# Shaping a minibinder for a bacterial AAA domain

The target is an AAA domain-containing protein from Pseudomonadota, possibly a single domain of it: MVCATDRYDVCVIDTNPNPDIRYAAAMIAADHVLSPIQLNQEAIDGIGALFNHARYGLGKIKATFNPNLNFMGILPNLVEPTPFQRNNFAQIVRHFPQHLLEIQSMPKLFALIQKRSVIAEAQASGQFVADMRKTAARDTWREIKPVLDLIARKLSKEA

Our starting minibinder, 64 residues long, is: MIERERLNGLKFFFTSSKKELYEVLIELPSESDEIYALAFDTKDVIKDAVLFQYRIEFEYLKNQ

Modelled complex:
Amino acid sequence: MVCATDRYDVCVIDTNPNPDIRYAAAMIAADHVLSPIQLNQEAIDGIGALFNHARYGLGKIKATFNPNLNFMGILPNLVEPTPFQRNNFAQIVRHFPQHLLEIQSMPKLFALIQKRSVIAEAQASGQFVADMRKTAARDTWREIKPVLDLIARKLSKEA
Amino acid sequence: MIERERLNGLKFFFTSSKKELYEVLIELPSESDEIYALAFDTKDVIKDAVLFQYRIEFEYLKNQ
């Protein structure tokens, strides 16, 4: 039985890149799914399978094992300002806008996390980027905090 | 402090604050086929994930 949502205890289950029964088990055990993707053609071609894959698709999991599972959204990650990625993002907006996380409604903006070397630096040094004392870290935190705040709000389902 | 567990090839990151949640979400590598599954009530999530692996195997074997 799921506990009351007024507690803020969240477990993040990171699945391995090898889709298998463990991957599906994570989706069955969870309340929400967040799907980070990179803006390349392979990831975009895979969006349909995210929902419709015969063994591990969200449609199968919701229909058979976990009807209360909430798909939170697709989150573009490691984003770079290239014509290729801009075109790929436009394809997602055209074909799957309901699966993107809206961070602002006027003007309409979707959540994404840009590729920043300071994030990798934070990981390598065991620091949280918001605690690092350098301009690049402060700028990056300003960029990504609204995205993380949105995710936190969606986990908190109070009306 | 983020508590980590590994069981049956799953990585569980238990967070008890917004800051800890943000640390996990920002620090995890992201690949094209990775999924973050997020759960409340962390006491049961490991047990449920293990039990659900058995349910999936049973359902697929039953349908072969």

Let's look at the site. The binder's strand 2 pairs with the target's V10 to D14, and its strand 3 runs along C11 to T15 and D31 to L34. Binder helix 1 lies against the target's F128, W141 and L148, while helix 2 faces I21, A25 and I28.

Every structure and binding effect here is inferred by computation, not observed. Each variant is compared with the parent, the best design so far. Replaced residues always belong to the binder, and the residues they touch belong to the target.

## Helix 2 and its neighbors

We begin with A49L and I56V, both in helix 2. A49 grazes the target's A25 and A29, while I56 rests on I21, A24, I28 and F65. A note on this pair: predicted binding stays put. L49 settles against A25, A26 and A29, and V56 loses I28, so a small gain may offset a small loss.

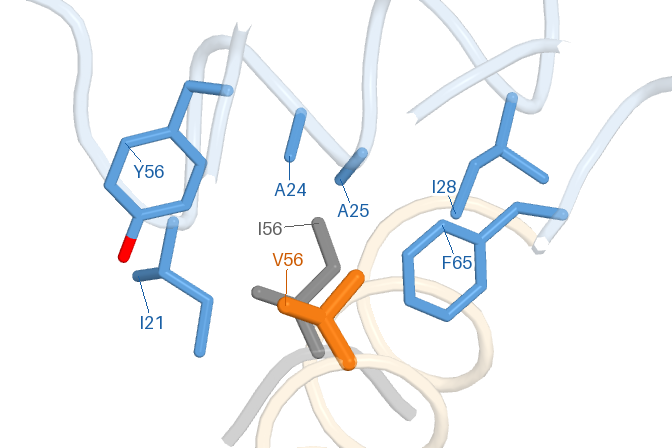
I56V among the target's I21, A24, I28 and F65, with the old side chain gray, the new one orange and target residues blue. Dashes in these pictures mark polar contacts in a single prediction; a bond that most other predictions lack is treated as absent in the text.

Now take F12Y, V45I and Y60H. Strand residue F12 touches C11 and I13, loop residue V45 touches C11, and Y60 leans on R55 and hydrogen-bonds to its backbone. Carrying these, the binder is predicted to attach less firmly. Y12 keeps its partners, I45 moves to A29, and H60 has no steady contact. Losing the hold on R55 or C11 could explain the drop.

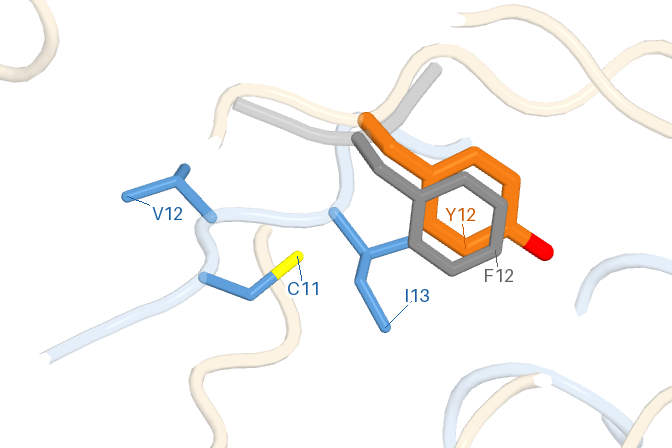
F12Y beside the target's C11, V12 and I13.

## Strand 3 and the flanking helices

Next come N8S, E34Q and L38K. In the loops, N8 brushes R22 and E34 sits near the like-charged D14. On strand 3, L38 lies against V10, H32 and L155. In the model, this combination seems to diminish affinity sharply, and no reliable pose emerges. Putting a lysine's charge into largely nonpolar surroundings is a plausible cause, though not an isolated one.

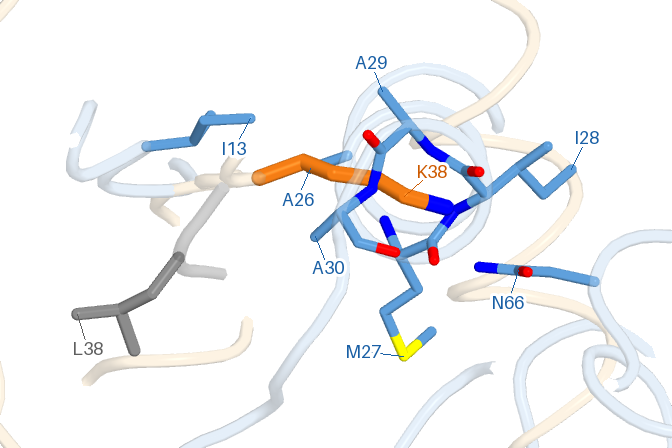
L38K overlaid on the parent's pose, with the target's I13, A26, M27 and A30.

Another variant pairs L38M with V24I, where helix 1 meets the target's V12. Binding is expected to stay level with the parent's. I24 still touches V12, and M38 keeps its backbone bonds to D31 and H32 while reaching V12, L34 and L155. Both replacements remain hydrophobic, which probably explains the tolerance.

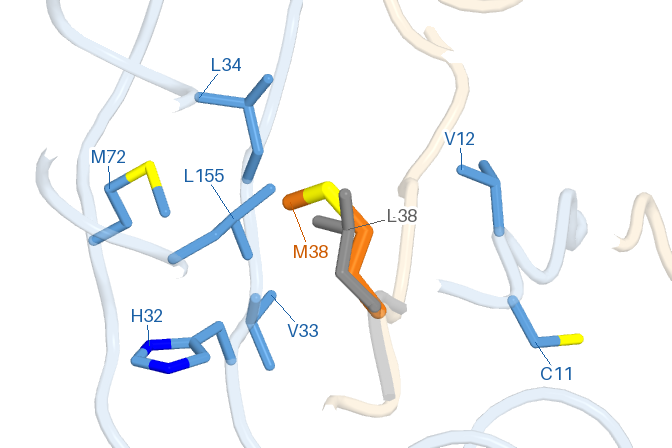
L38M near the target's V12, H32, L34 and L155.

Consider Y22F, L38Q and Y60S. We have met L38 and Y60; Y22, in helix 1, nestles among F128, W141, L148 and A152 and hydrogen-bonds to D149 and the L148 backbone. The predicted effect is strongly unfavorable, with no dependable pose. Two tyrosine hydroxyl groups disappear and position 38 turns polar, and any of these could be responsible.

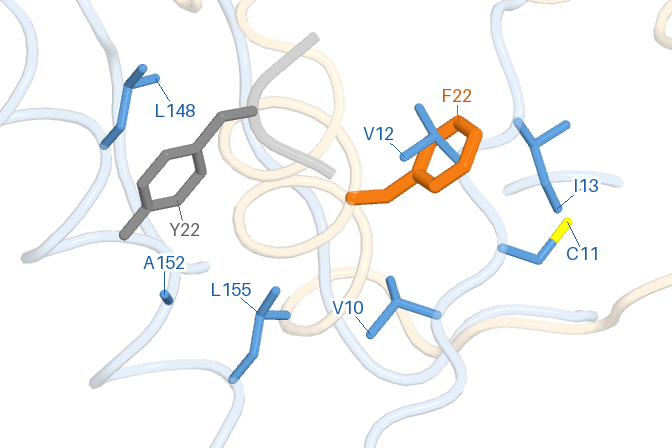
Y22F overlaid on the parent's pose, near the target's V10, L148, A152 and L155.

Then we have S30L and Y36F. S30, in helix 1, makes a backbone hydrogen bond to Q38, and Y36, on strand 3, covers D14, L34 and P36. Here, computed binding holds steady. L30 trades Q38 for contact with Q123, and F36 keeps its neighbors and adds V12. The hydroxyl at position 36 looks dispensable.

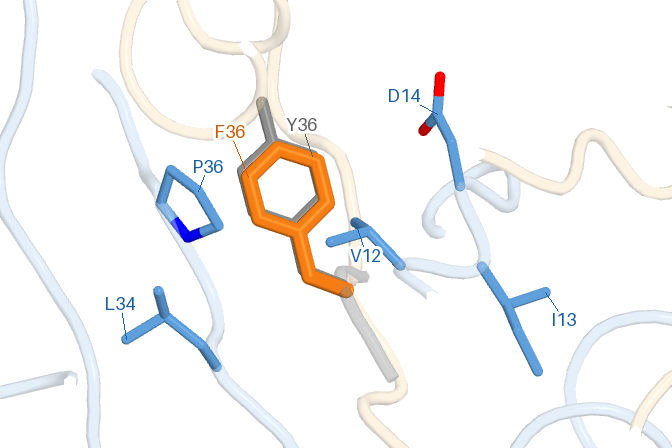
Y36F with the target's V12, D14, L34 and P36.

Over in helix 2, F52N and I56E replace residues that share the target's I28, with I56 also reaching I21, A24 and F65. Carrying both, the binder should attach with about equal firmness, according to the prediction. Neither new residue makes steady contact, but the binder's V50 picks up A29 and its E57 picks up I28 and F65. Those neighbors may compensate.

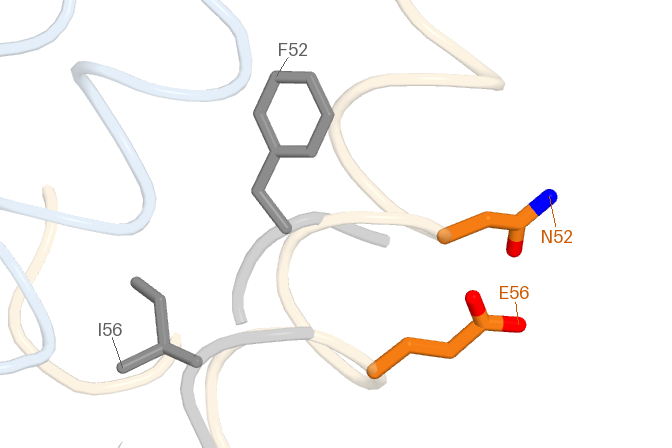
I56E and F52N, with the parent overlaid on the variant's pose and no target residue close enough to draw.

L21F and E31F both sit in helix 1. L21 presses on Y8 and V10, while E31 only skims P36 and Q38. Together they appear to cut predicted affinity severely, and the model cannot place the binder with confidence. A ring may crowd the leucine's site, but the replacement at 31 could equally be at fault.

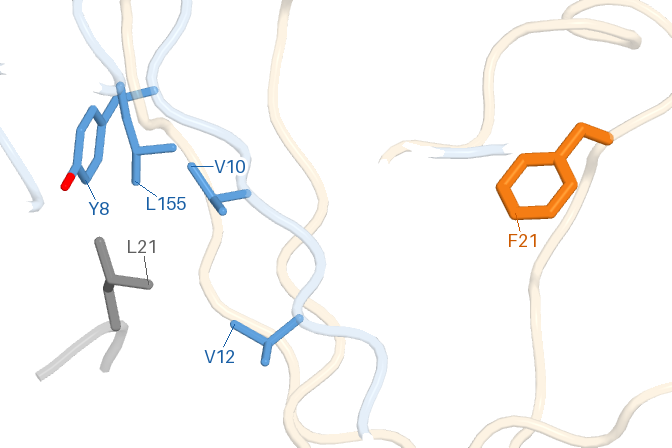
L21F overlaid on the parent's pose, beside the target's Y8, V10, V12 and L155.

Now we combine N8Q, G9S and A37Y. N8 is hardly in contact with R22, G9 makes a backbone bond to N16, and A37, on strand 3, tucks against I13 and A26. Binding is expected to fall far below the parent's, and the pose shifts. Q8 has no steady partner, S9 loses the N16 bond, and Y37 pushes in among I13, T15, A26, M27, A30 and V33. So large a ring may displace the binder, although the loop changes could contribute.

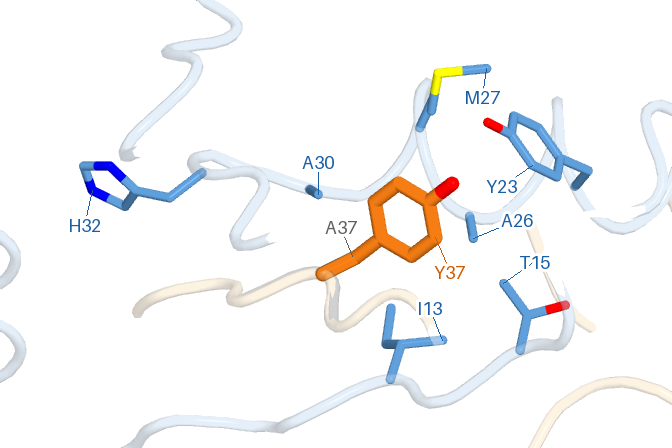
A37Y among the target's I13, T15, A26, M27 and A30.

Farther along strand 3 are L38I and F40E. Both original side chains touch V10 and L155, and L38 also touches H32. The computed effect on binding is favorable, and this variant becomes the parent. I38 keeps its backbone bonds to D31 and H32 but loses its side-chain contacts. E40 hydrogen-bonds to H32, S156 and the K157 backbone. Those polar partners may outweigh repulsion from nearby D31, though the two replacements share the credit.

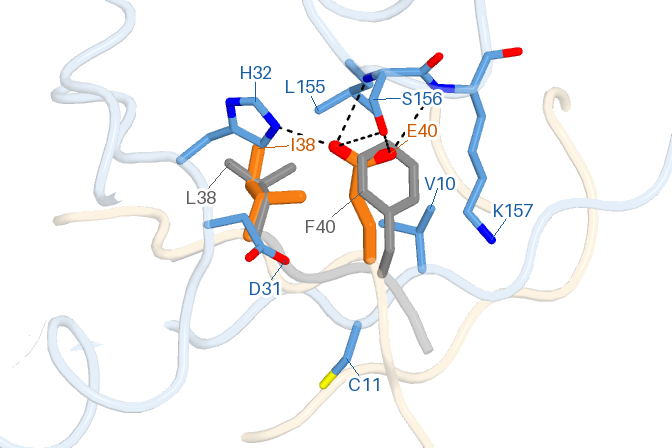
F40E and L38I with the target's V10, D31, H32, L155, S156 and K157.

On this parent we try E27Y and A37W. E27, in helix 1, has a backbone bond to Q123, and A37 still pairs with I13 and touches A26. Predicted binding goes down steeply, and the binder changes position. Y27 only grazes I21 and A25, and W37 loses the I13 pairing, just brushing C11. Both variants with an aromatic at 37 shift the pose, suggesting that there is little room there.

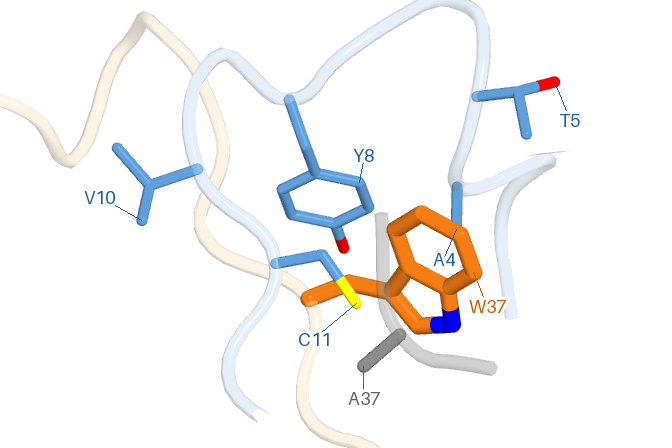
A37W, with the parent overlaid on the variant's pose, near the target's T5, Y8, V10 and C11.

We return to helix 1 for L21V and E31M. In this parent, L21 rests on Y8 and E31 has only a glancing contact with Q38. With these changes, the binder is predicted to attach far less firmly, and no trustworthy pose is found. Perhaps position 21 needs leucine's particular shape. But both variants there also put a hydrophobic residue in place of E31, so we cannot separate the two explanations.

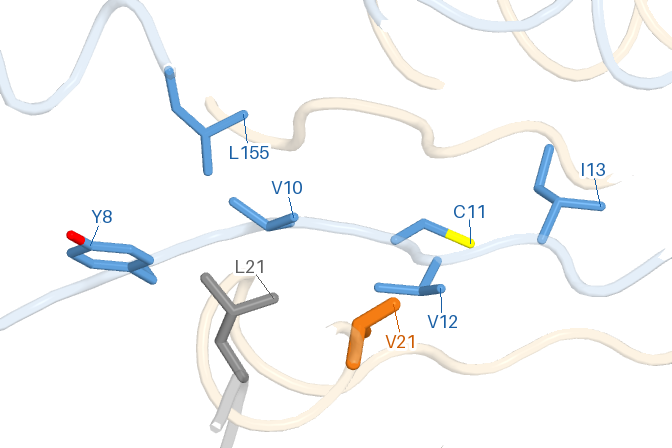
L21V overlaid on the parent's pose, near the target's Y8, V10 and V12.

## Helix 2 and strand 2

Take A49R and E57A, in helix 2. A49 sits at the fringe of A25 and A29, and E57 lies against I21. The pair seems to enhance modelled affinity, so we carry it forward. R49 comes only lightly against A29 and D31, while A57 fits against A25 and I28. A small nonpolar side chain may suit that hydrophobic surface better than glutamate, but neither replacement is tested alone.

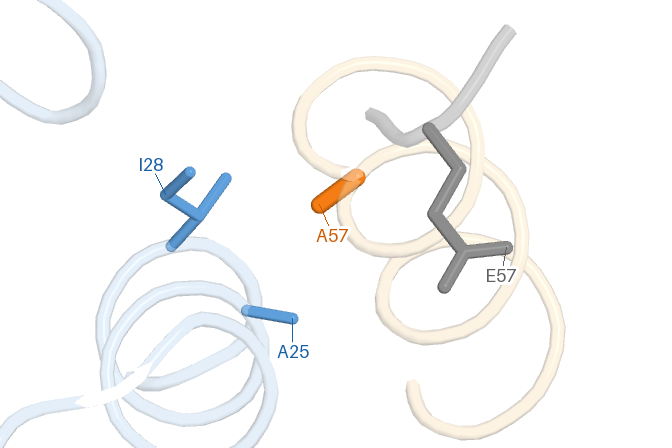
E57A by the target's A25 and I28, with the parent overlaid on the variant's pose.

Next are K11Y and R49N. K11, on strand 2, pairs with D14 through its backbone, and R49 has just those light contacts. Binding is expected to remain level with the parent's. Y11 preserves the pairing, and N49 has no steady partner. This suggests that the arginine is not essential.

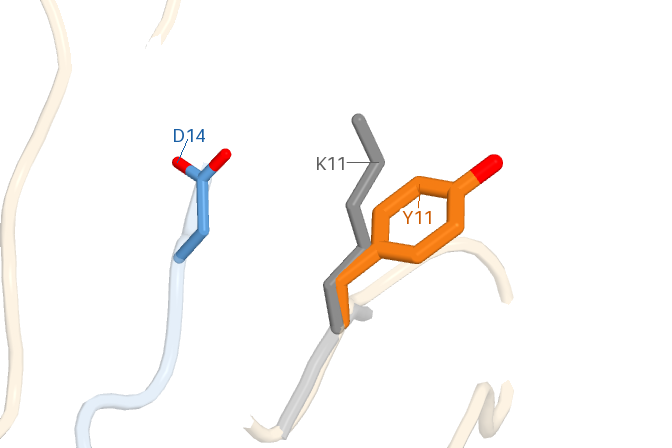
K11Y next to the target's D14.

On the same strand we make L10E and F14L. L10 touches I13, T15 and R22, and F14 touches C11. The predicted effect is essentially null. E10 gives up I13 but hydrogen-bonds to T15 and stays against R22, while L14 keeps C11. The partly polar setting of position 10 probably accommodates either chemistry.

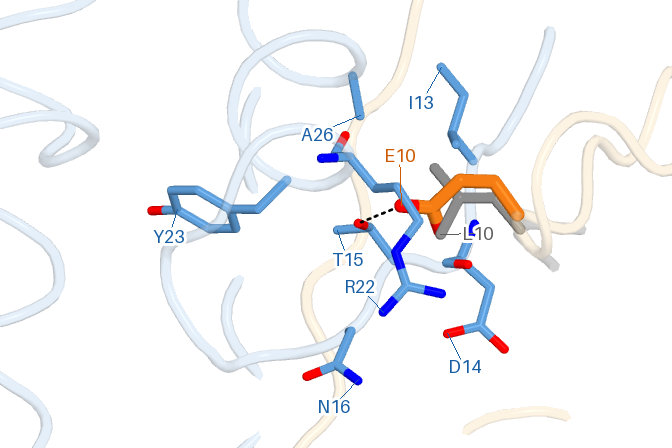
L10E near the target's I13, T15 and R22.

F13E, E23A and Y54L span the interface. F13 pairs with V12 and lies against it; E23 touches F128 near the like-charged D131; and Y54 covers R22, A25 and A26. Computed binding drops a long way, leaving no credible pose. A charge against V12 is a likely liability, but the shorter side chains at 23 and 54 may also cost contact.

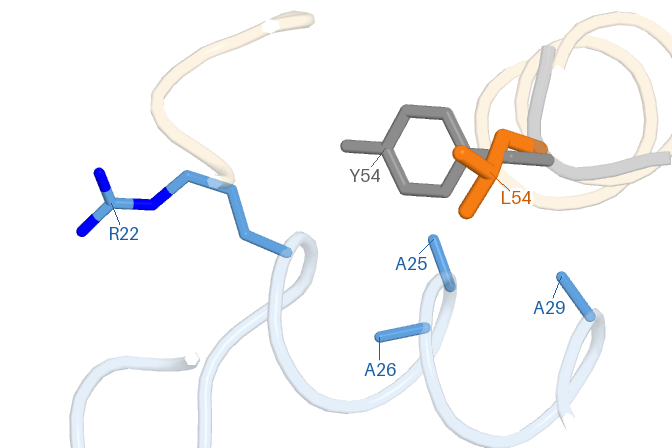
Y54L with the target's R22, A25, A26 and A29.

Now consider K11V and S17R. K11 has its backbone pairing with D14, and loop residue S17 has no steady partner. Carrying these, the binder is expected to hold on much less firmly, and its placement becomes uncertain. The parent's contacts do not explain this, especially since tyrosine is tolerated at 11.

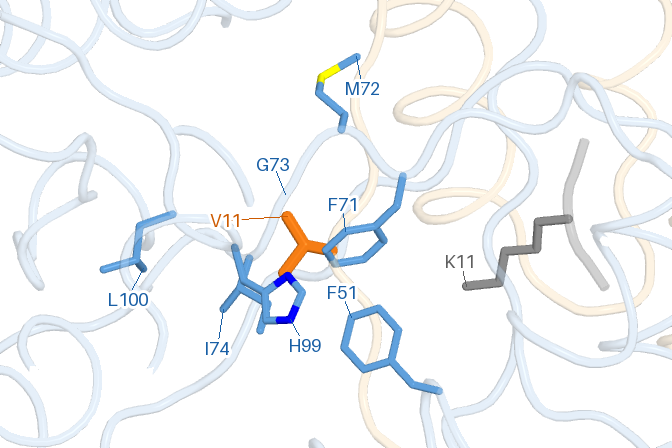
K11V overlaid on the parent's pose, with the target's F51, F71, M72 and I74.

## Helix 1 and the surface around L34 and P36

Here we make K19R and Y36L. K19, in helix 1, leans on F128 and forms a salt bridge with D131; Y36 covers V12, D14, L34 and P36. These seem to raise predicted affinity, and the variant becomes our parent. Both new residues keep the same partners, and the binder's K62 now reaches I21. A subtly better fit is possible, but the contacts offer no clear explanation.

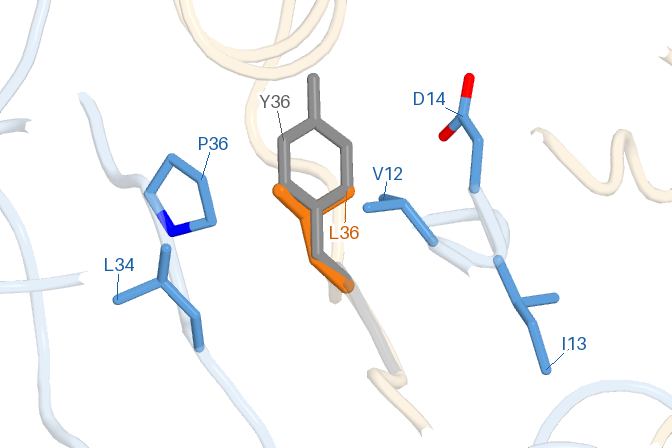
Y36L among the target's V12, D14, L34 and P36.

Then come P29F, I35V and L61Y. P29, in helix 1, touches P36 and N77. Loop residue I35 bonds through its backbone to T15 and touches Y23, M27 and S35. L61, in helix 2, meets I21, A24, A25 and F65. Binding is expected to increase relative to the parent, and we keep all three. F29 spreads across L34, P36, L75, I113 and I151, retaining a backbone bond to N77. V35 keeps T15 and Y23, and Y61 lies on I21, A24, I28 and Y56. Filling the hydrophobic patch at 29 is an attractive explanation, though it is not isolated.

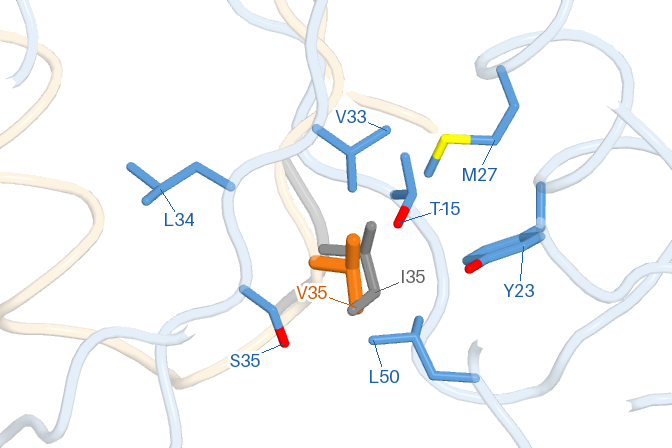
I35V near the target's T15, Y23, M27 and S35.

## What this target wants

That variant is the best overall, with a confidently modelled interface and predicted binding far better than the start. It carries K19R, P29F, I35V, Y36L, L38I, F40E, A49R, E57A and L61Y.

Its sequence is: MIERERLNGLKFFFTSSKRELYEVLIELFSESDEVLAIAEDTKDVIKDRVLFQYRIAFEYYKNQ

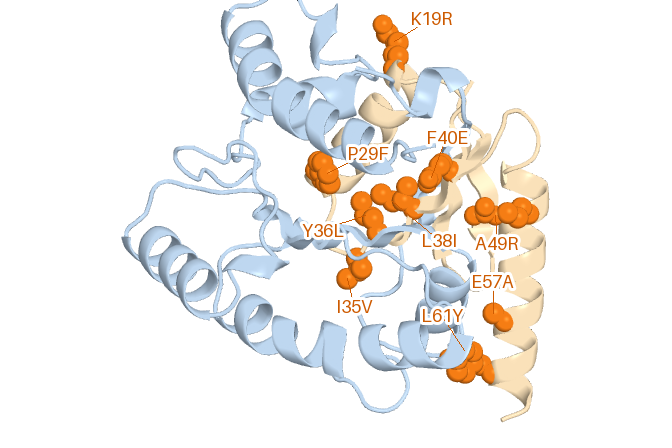
The whole final complex, with the target pale blue, the binder pale orange and side chains that differ from the start as orange spheres.

The predictions favor preserving the backbone pairing that joins binder positions 11, 13 and 15 to the target's D14, V12 and V10, and positions 35 to 39 to its T15, L34, I13, H32, D31 and C11. Along these strands, they favor phenylalanine at 13, a small residue at 37, hydrophobic residues at 36 and 38, and a hydrogen-bonding glutamate at 40 toward H32.

In helix 1, the favored design has arginine at 19 facing D131, leucine at 21, and tyrosine at 22 bonding to D149. L25, I26 and F29 cover the hydrophobic surface around the target's L148 and I151. Helix 2 is more forgiving, with alanine at 57 and aromatics at 54, 58, 60 and 61 in the best model.

The predictions argue against bulky rings at 37, polar or charged residues at 13 and 38, and changing L21 and E31 together. Since every variant combines replacements, each preference for a single position remains an inference.